Student: The target is a HesB-like domain-containing protein: MGAILQITAAAAAELGRQASVAGTPGLMHLDLQHGHCEKHVIRLQPGHLSGRPVARADGVTLHAPEPQIELLQGLTLDYRSDISGGGFLILSSDQVRCCACGSAFSRH

The starting nanobody, numbered sequentially, is: ELQLVESGGGLVQAGGSLTVSCAASGRTISDTDMGWSRQAPGKERELVAVIYWDDYTNYADTVKGRFTISRDNAKNTLYLQMNSLKPEDTAMYYCAADNEEDYYSDYWGQGTQVTVSG

The two are predicted to dock like this:
Amino acid sequence: MGAILQITAAAAAELGRQASVAGTPGLMHLDLQHGHCEKHVIRLQPGHLSGRPVARADGVTLHAPEPQIELLQGLTLDYRSDISGGGFLILSSDQVRCCACGSAFSRH
Amino acid sequence: ELQLVESGGGLVQAGGSLTVSCAASGRTISDTDMGWSRQAPGKERELVAVIYWDDYTNYADTVKGRFTISRDNAKNTLYLQMNSLKPEDTAMYYCAADNEEDYYSDYWGQGTQVTVSG
């Protein structure tokens, strides 16, 4: 299955670390919440078997709720330890506007 | 509705082998993410093995090289082959599966006890 979402090496490493600490090695879950500065905010949590697989990188499989798959299509998840607000962010593109707060985005 | 029933647990000597099974009914498991978790007394449940819809597998470091997850689509049954068993492997072993009705939780069986004596 081709990836719905792209994950950078930095994001995969941090996802793997968090999954291991939570006792779910290689398994993380992403879902979209309502955002303030942009329509969507990503949330990463320790994973479970349920949900649609949206990415696999470096031994980590990331799942998301089926209704959110179209919103995630073609995005890239990155991780930066030096940004205000912590950690994970969606990279901007021609079709995606991201908030400077890090993890919020809207599609055009 | 998916139902999961584990079997095959028992008492085994350290260094021995055991296969536990999870019979699924109400839904085919051939394209379903499934896994085995275990819980020892007084400890948190931990995921030990996963087989994904595309047959990719992943294992906890503590069991890697000793445990093998597999499934038999004709029997709608998931297996965990456990070799080189250690007393630390003593736990209740639970089968788990993708829950299509709630993306935030999994289906679970009732468990089968594995006890490894030294």

All structures and outcomes here are inferred from computed predictions rather than measured.

What happens with D33A and Y104D in the binder?

Tutor: D33 touches target L49 and hydrogen-bonds to H63, while Y104 lies against target H29 and hydrogen-bonds to D31. The predicted effect is strongly negative, with no reliable binding pose. Target D31 may repel the new aspartate, though neither substitution is isolated.

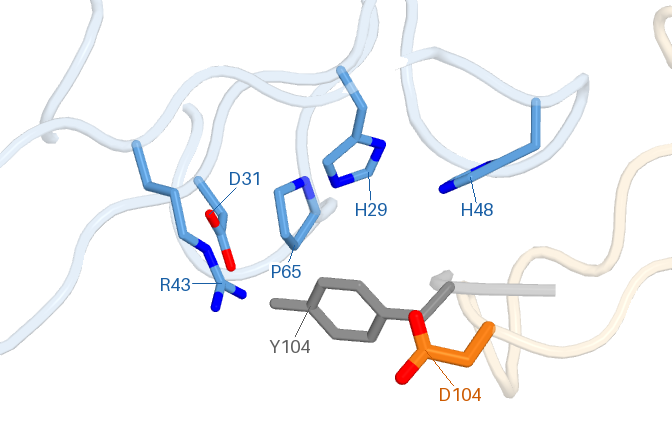
Y104D overlaid on the earlier pose near target H29 and D31, with the old side chain gray, the new orange and target residues blue. Here and below, any dashes link polar atoms that lie close in one sampled model; the description keeps to bonds found in a majority of the models.

Student: And N99I?

Tutor: N99 hydrogen-bonds through its backbone to target S50. This mutant is a much poorer predicted binder and cannot be placed confidently. Isoleucine keeps that backbone, so the contact alone doesn't explain it.

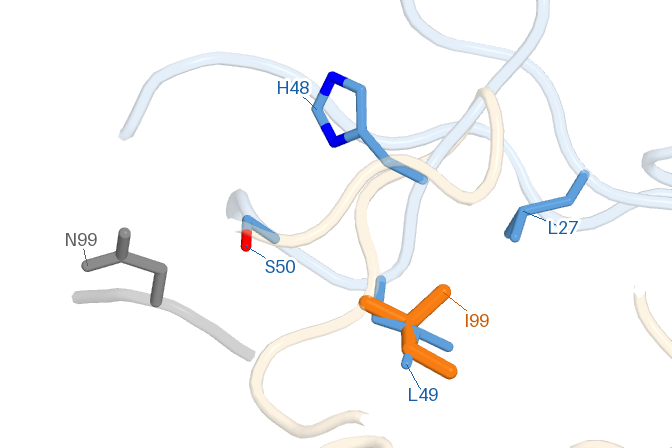
N99I overlaid on the earlier pose near target L49 and S50.

Student: What about Y104S with S105N?

Tutor: Y104 contacts target H29 and D31, and the backbone of binder S105 bonds to target S50. The predicted effect is sharply negative, leaving the pose uncertain. Losing the ring may matter, but either substitution could be responsible.

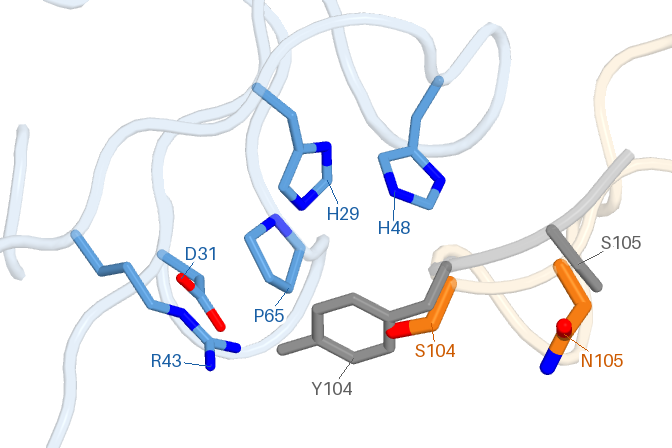
Y104S and S105N with target H29, D31 and H48.

Student: How do A97L and N99Q fare?

Tutor: A97 grazes target L49 and S50, and binder N99 has its backbone bond to that serine. Predicted binding is far poorer, without a dependable pose. Either larger side chain might crowd this target loop.

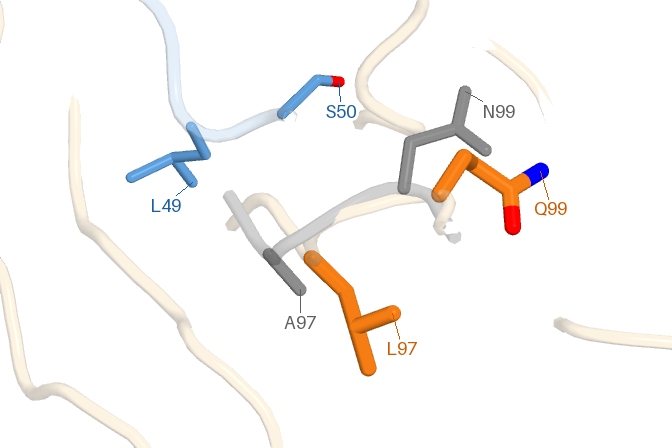
A97L and N99Q beside target L49 and S50.

Student: What does N58Y do?

Tutor: N58, in CDR2, hydrogen-bonds to the backbone of target P25. The predicted effect is heavily negative, and no convincing complex emerges. Tyrosine is probably too bulky to reproduce that short polar contact.

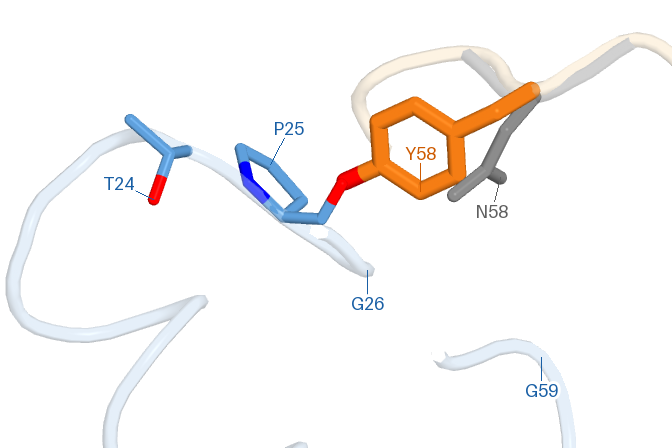
N58Y overlaid on the earlier pose near target P25 and G59.

Student: And N99T?

Tutor: This again replaces the residue whose backbone bonds to target S50. It gives a much poorer predicted binder with no settled pose. Perhaps asparagine shapes CDR3 in a way isoleucine and threonine cannot.

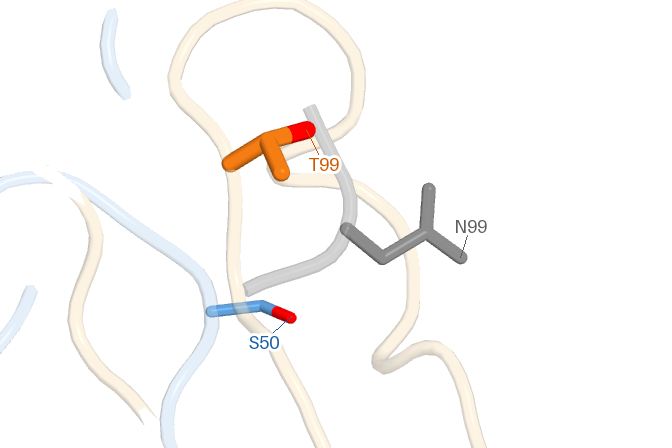
N99T overlaid on the earlier pose beside target S50.

Student: What about Y104R?

Tutor: The tyrosine rests on target H29 and D31, hydrogen-bonding to the latter. The predicted effect is negative. Arginine lands near target R43, suggesting charge repulsion. Binder F-to-be position aside, its neighbor Y103 trades target G51, E66 and P67 for H29.

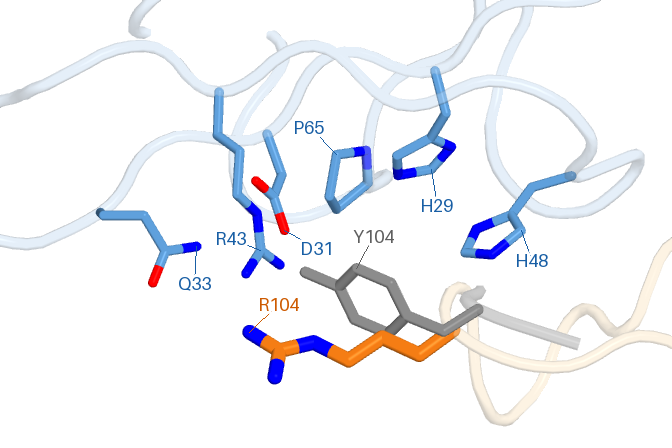
Y104R among target H29, D31 and R43.

Student: Still on the starting design, what do Y52E and Y103F do?

Tutor: Y52 covers target L27, T61 and H63. Y103 touches target G51, P65, E66 and P67, and its backbone bonds to H48. The predicted effect is positive, making this the best design so far. E52 forms a salt bridge with target R56 and a hydrogen bond to T61, while F103 stays against target P65 to P67. Binder L47 and N58 lose bonds to the target's backbone and now lean on its P25. The new polar contacts may help, but neither substitution can be credited alone.

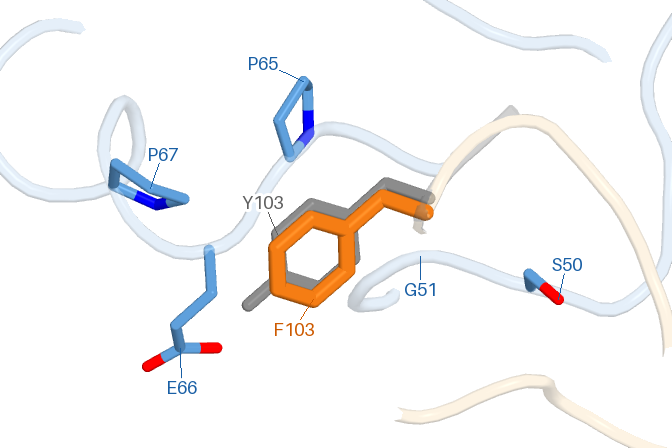
Y103F beside target P65, E66 and P67.

Student: With both carried forward, what about N58I and D98Y?

Tutor: N58 now touches target P25 and G26 and bonds to the G59 backbone. D98 rests against target S50. The mutant is a far poorer predicted binder, with no trustworthy pose. Isoleucine cannot make that side-chain bond, and tyrosine may not fit.

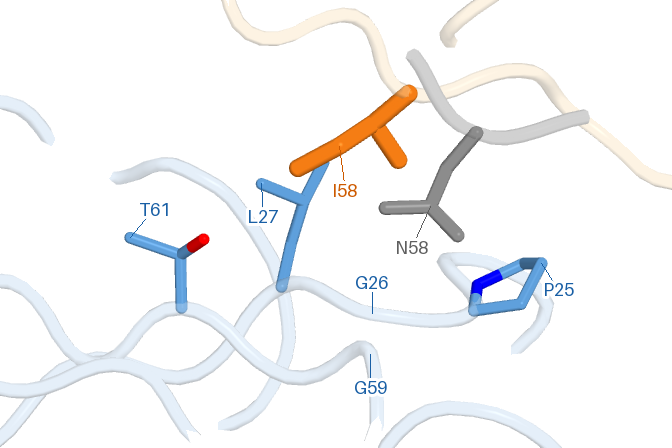
N58I near target P25, G26 and G59.

Student: And G35V?

Tutor: G35, in CDR1, only brushes target L49. The predicted effect is strongly negative, and the pose is unresolved. Valine may fill space that the leucine needs.

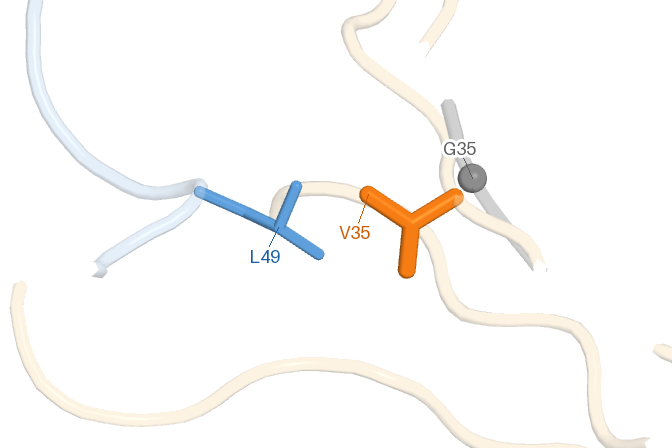
G35V beside target L49.

Student: What happens with D106F?

Tutor: D106 contacts target H48 and L49, hydrogen-bonding to the L49 and S50 backbone and the S50 side chain. Predicted binding is much poorer, with no reliable placement. Phenylalanine cannot supply these bonds, which probably anchor the loop.

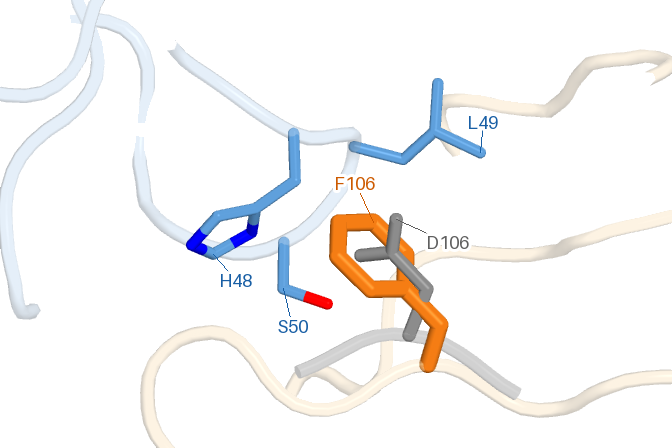
D106F overlaid on the earlier pose near target H48, L49 and S50.

Student: How about Y56F?

Tutor: Y56 lies against target R56 and G59. This is a better predicted binder and becomes the best design so far. Phenylalanine keeps both contacts, while binder W53 loses target M1. The hydroxyl seems dispensable, though the contacts don't explain the gain.

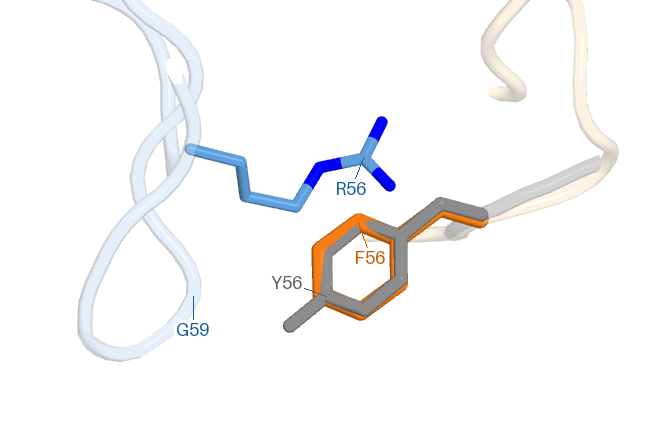
Y56F with target R56 and G59.

Student: Keeping F56, what does D54A do?

Tutor: D54 forms a salt bridge with target R56. The predicted effect is severely negative. Alanine makes no lasting contact, binder F56 loses target G59, and CDR3 contacts shift. The missing charge pair is the likely cause.

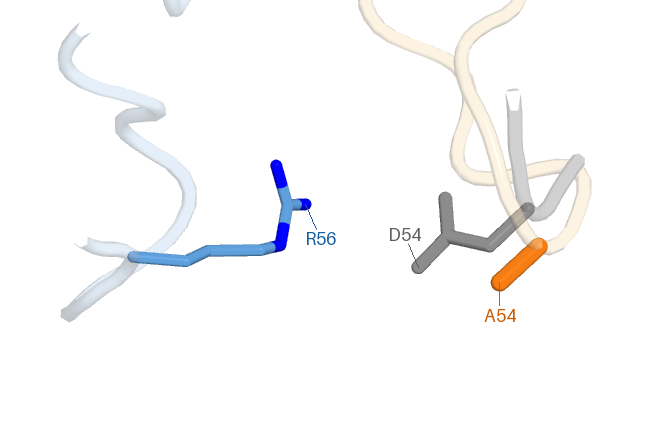
D54A beside target R56.

Student: And D33Y with D98T?

Tutor: D33 touches target L49 and bonds to H63, while D98 meets target S50. Together they give a far poorer predicted binder that lacks a credible pose. Tyrosine may crowd the site, but threonine's share is unknown.

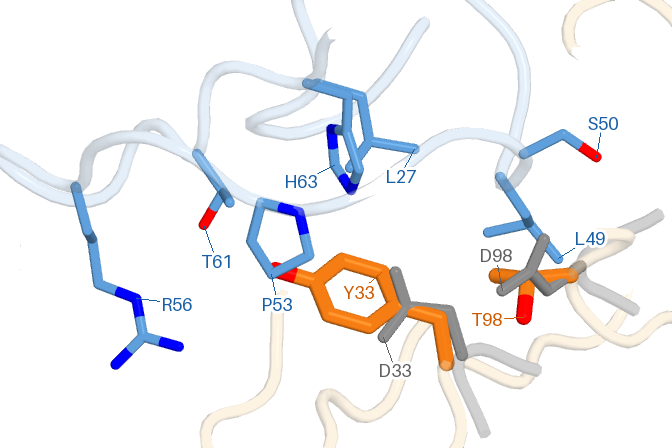
D33Y and D98T near target L49, S50 and H63.

Student: What about D33A alone?

Tutor: It replaces the same aspartate contacting target L49 and H63. The predicted effect is positive, so it joins the best design so far. Alanine still touches the leucine, and binder E52 now hydrogen-bonds to target H63, giving up its bonds to R56 and T61. Removing a nearby acid may let the glutamate settle there. This also casts suspicion on Y104D in the first mutant, although the background differs.

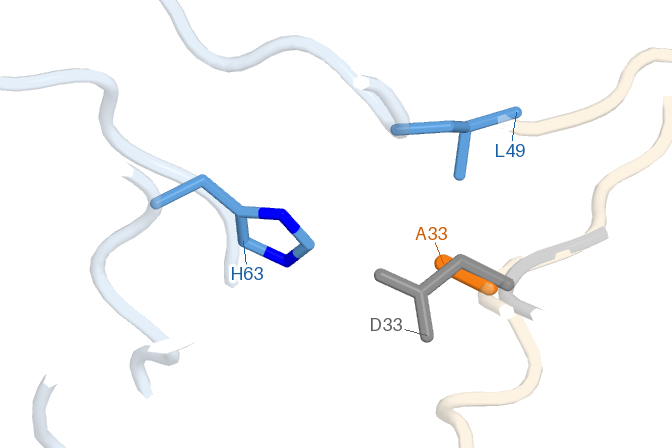
D33A with target L49 and H63.

Student: From there, what does E52F do?

Tutor: E52 touches target T61 and bonds to H63. The predicted effect is strongly negative. Phenylalanine covers target L27, T61 and H63, but the hydrogen bond disappears and binder V50 loses target L27. A polar partner apparently suits this spot better than a ring.

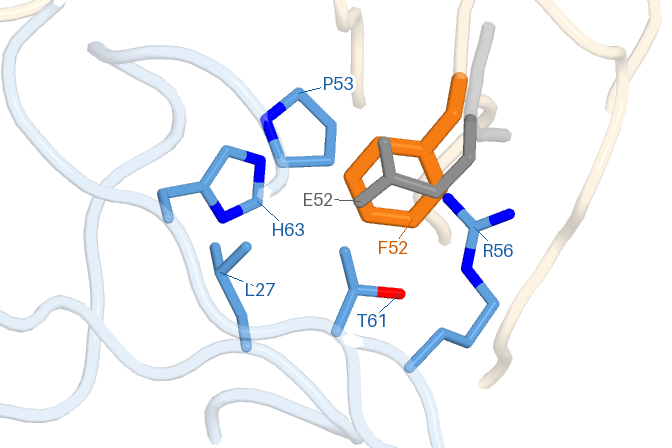
E52F among target L27, T61 and H63.

Student: And A33I with F56Y?

Tutor: A33 touches target L49, and F56 meets target R56 and G59. The mutant is a poorer predicted binder. Isoleucine adds target L27 and H63, while tyrosine keeps the ring's contacts. Undoing Y56F could account for the decline, so isoleucine's effect is unclear.

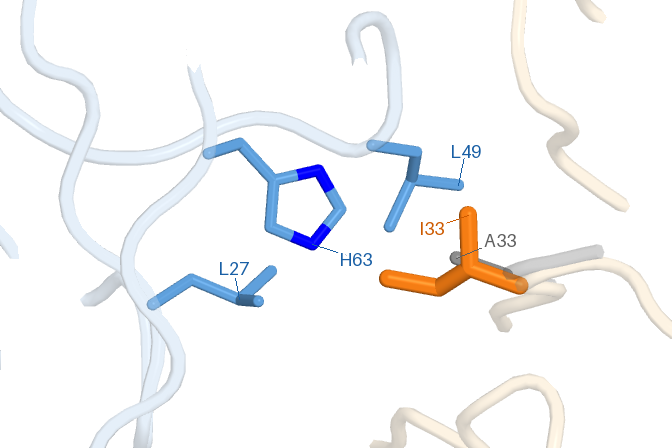
A33I near target L27, L49 and H63.

Student: What about V50T and D54L?

Tutor: V50 nestles against target L27 and L49, and D54 pairs with target R56. Predicted binding is far poorer, with no clear pose. Given D54A, losing the salt bridge may suffice, though threonine's hydroxyl may also sit badly between leucines.

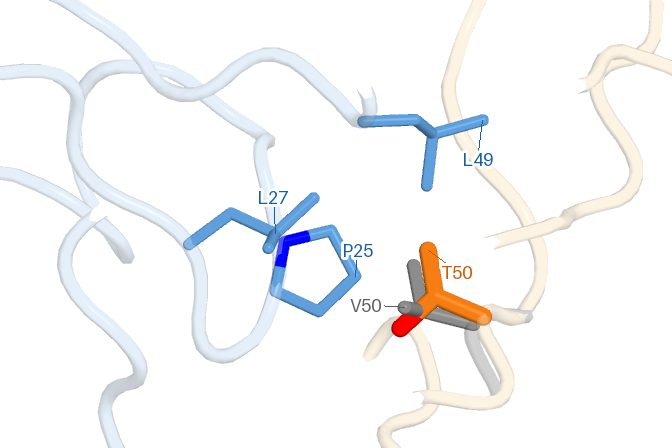
V50T overlaid on the earlier pose near target L27 and L49.

Student: Which design is best overall?

Tutor: The one carrying D33A, Y52E, Y56F and Y103F, a far better predicted binder than the start, with a confidently modelled interface: ELQLVESGGGLVQAGGSLTVSCAASGRTISDTAMGWSRQAPGKERELVAVIEWDDFTNYADTVKGRFTISRDNAKNTLYLQMNSLKPEDTAMYYCAADNEEDFYSDYWGQGTQVTVSG

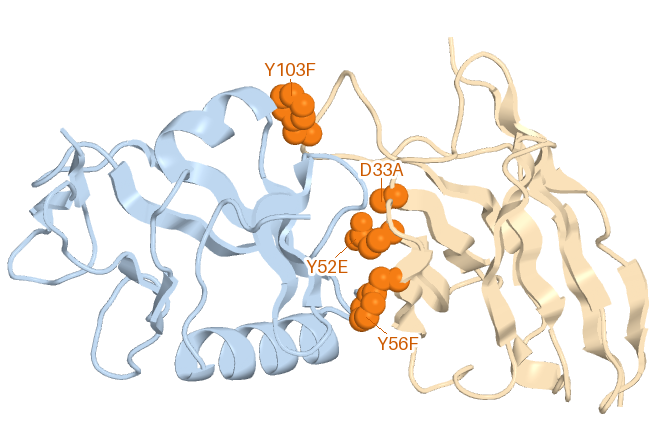
The final complex, with the target pale blue, the binder pale orange and side chains differing from the start as orange spheres.

Student: So what does this target want from a binder?

Tutor: The predictions favor well-placed acids: binder D54 for target R56, E52 for target H63, and D106 for the target's L49 and S50 loop. Around that leucine, they favor the binder's compact A33, G35 and V50. Aromatic rings suit binder position 56 against target R56, 103 against target P65 to P67, and 104, where tyrosine also bonds to target D31.

They also favor keeping binder N58 and N99. The things to avoid in the binder are charge at 104, a ring at 52, added bulk at 35, and loss of the acids at 54 and 106.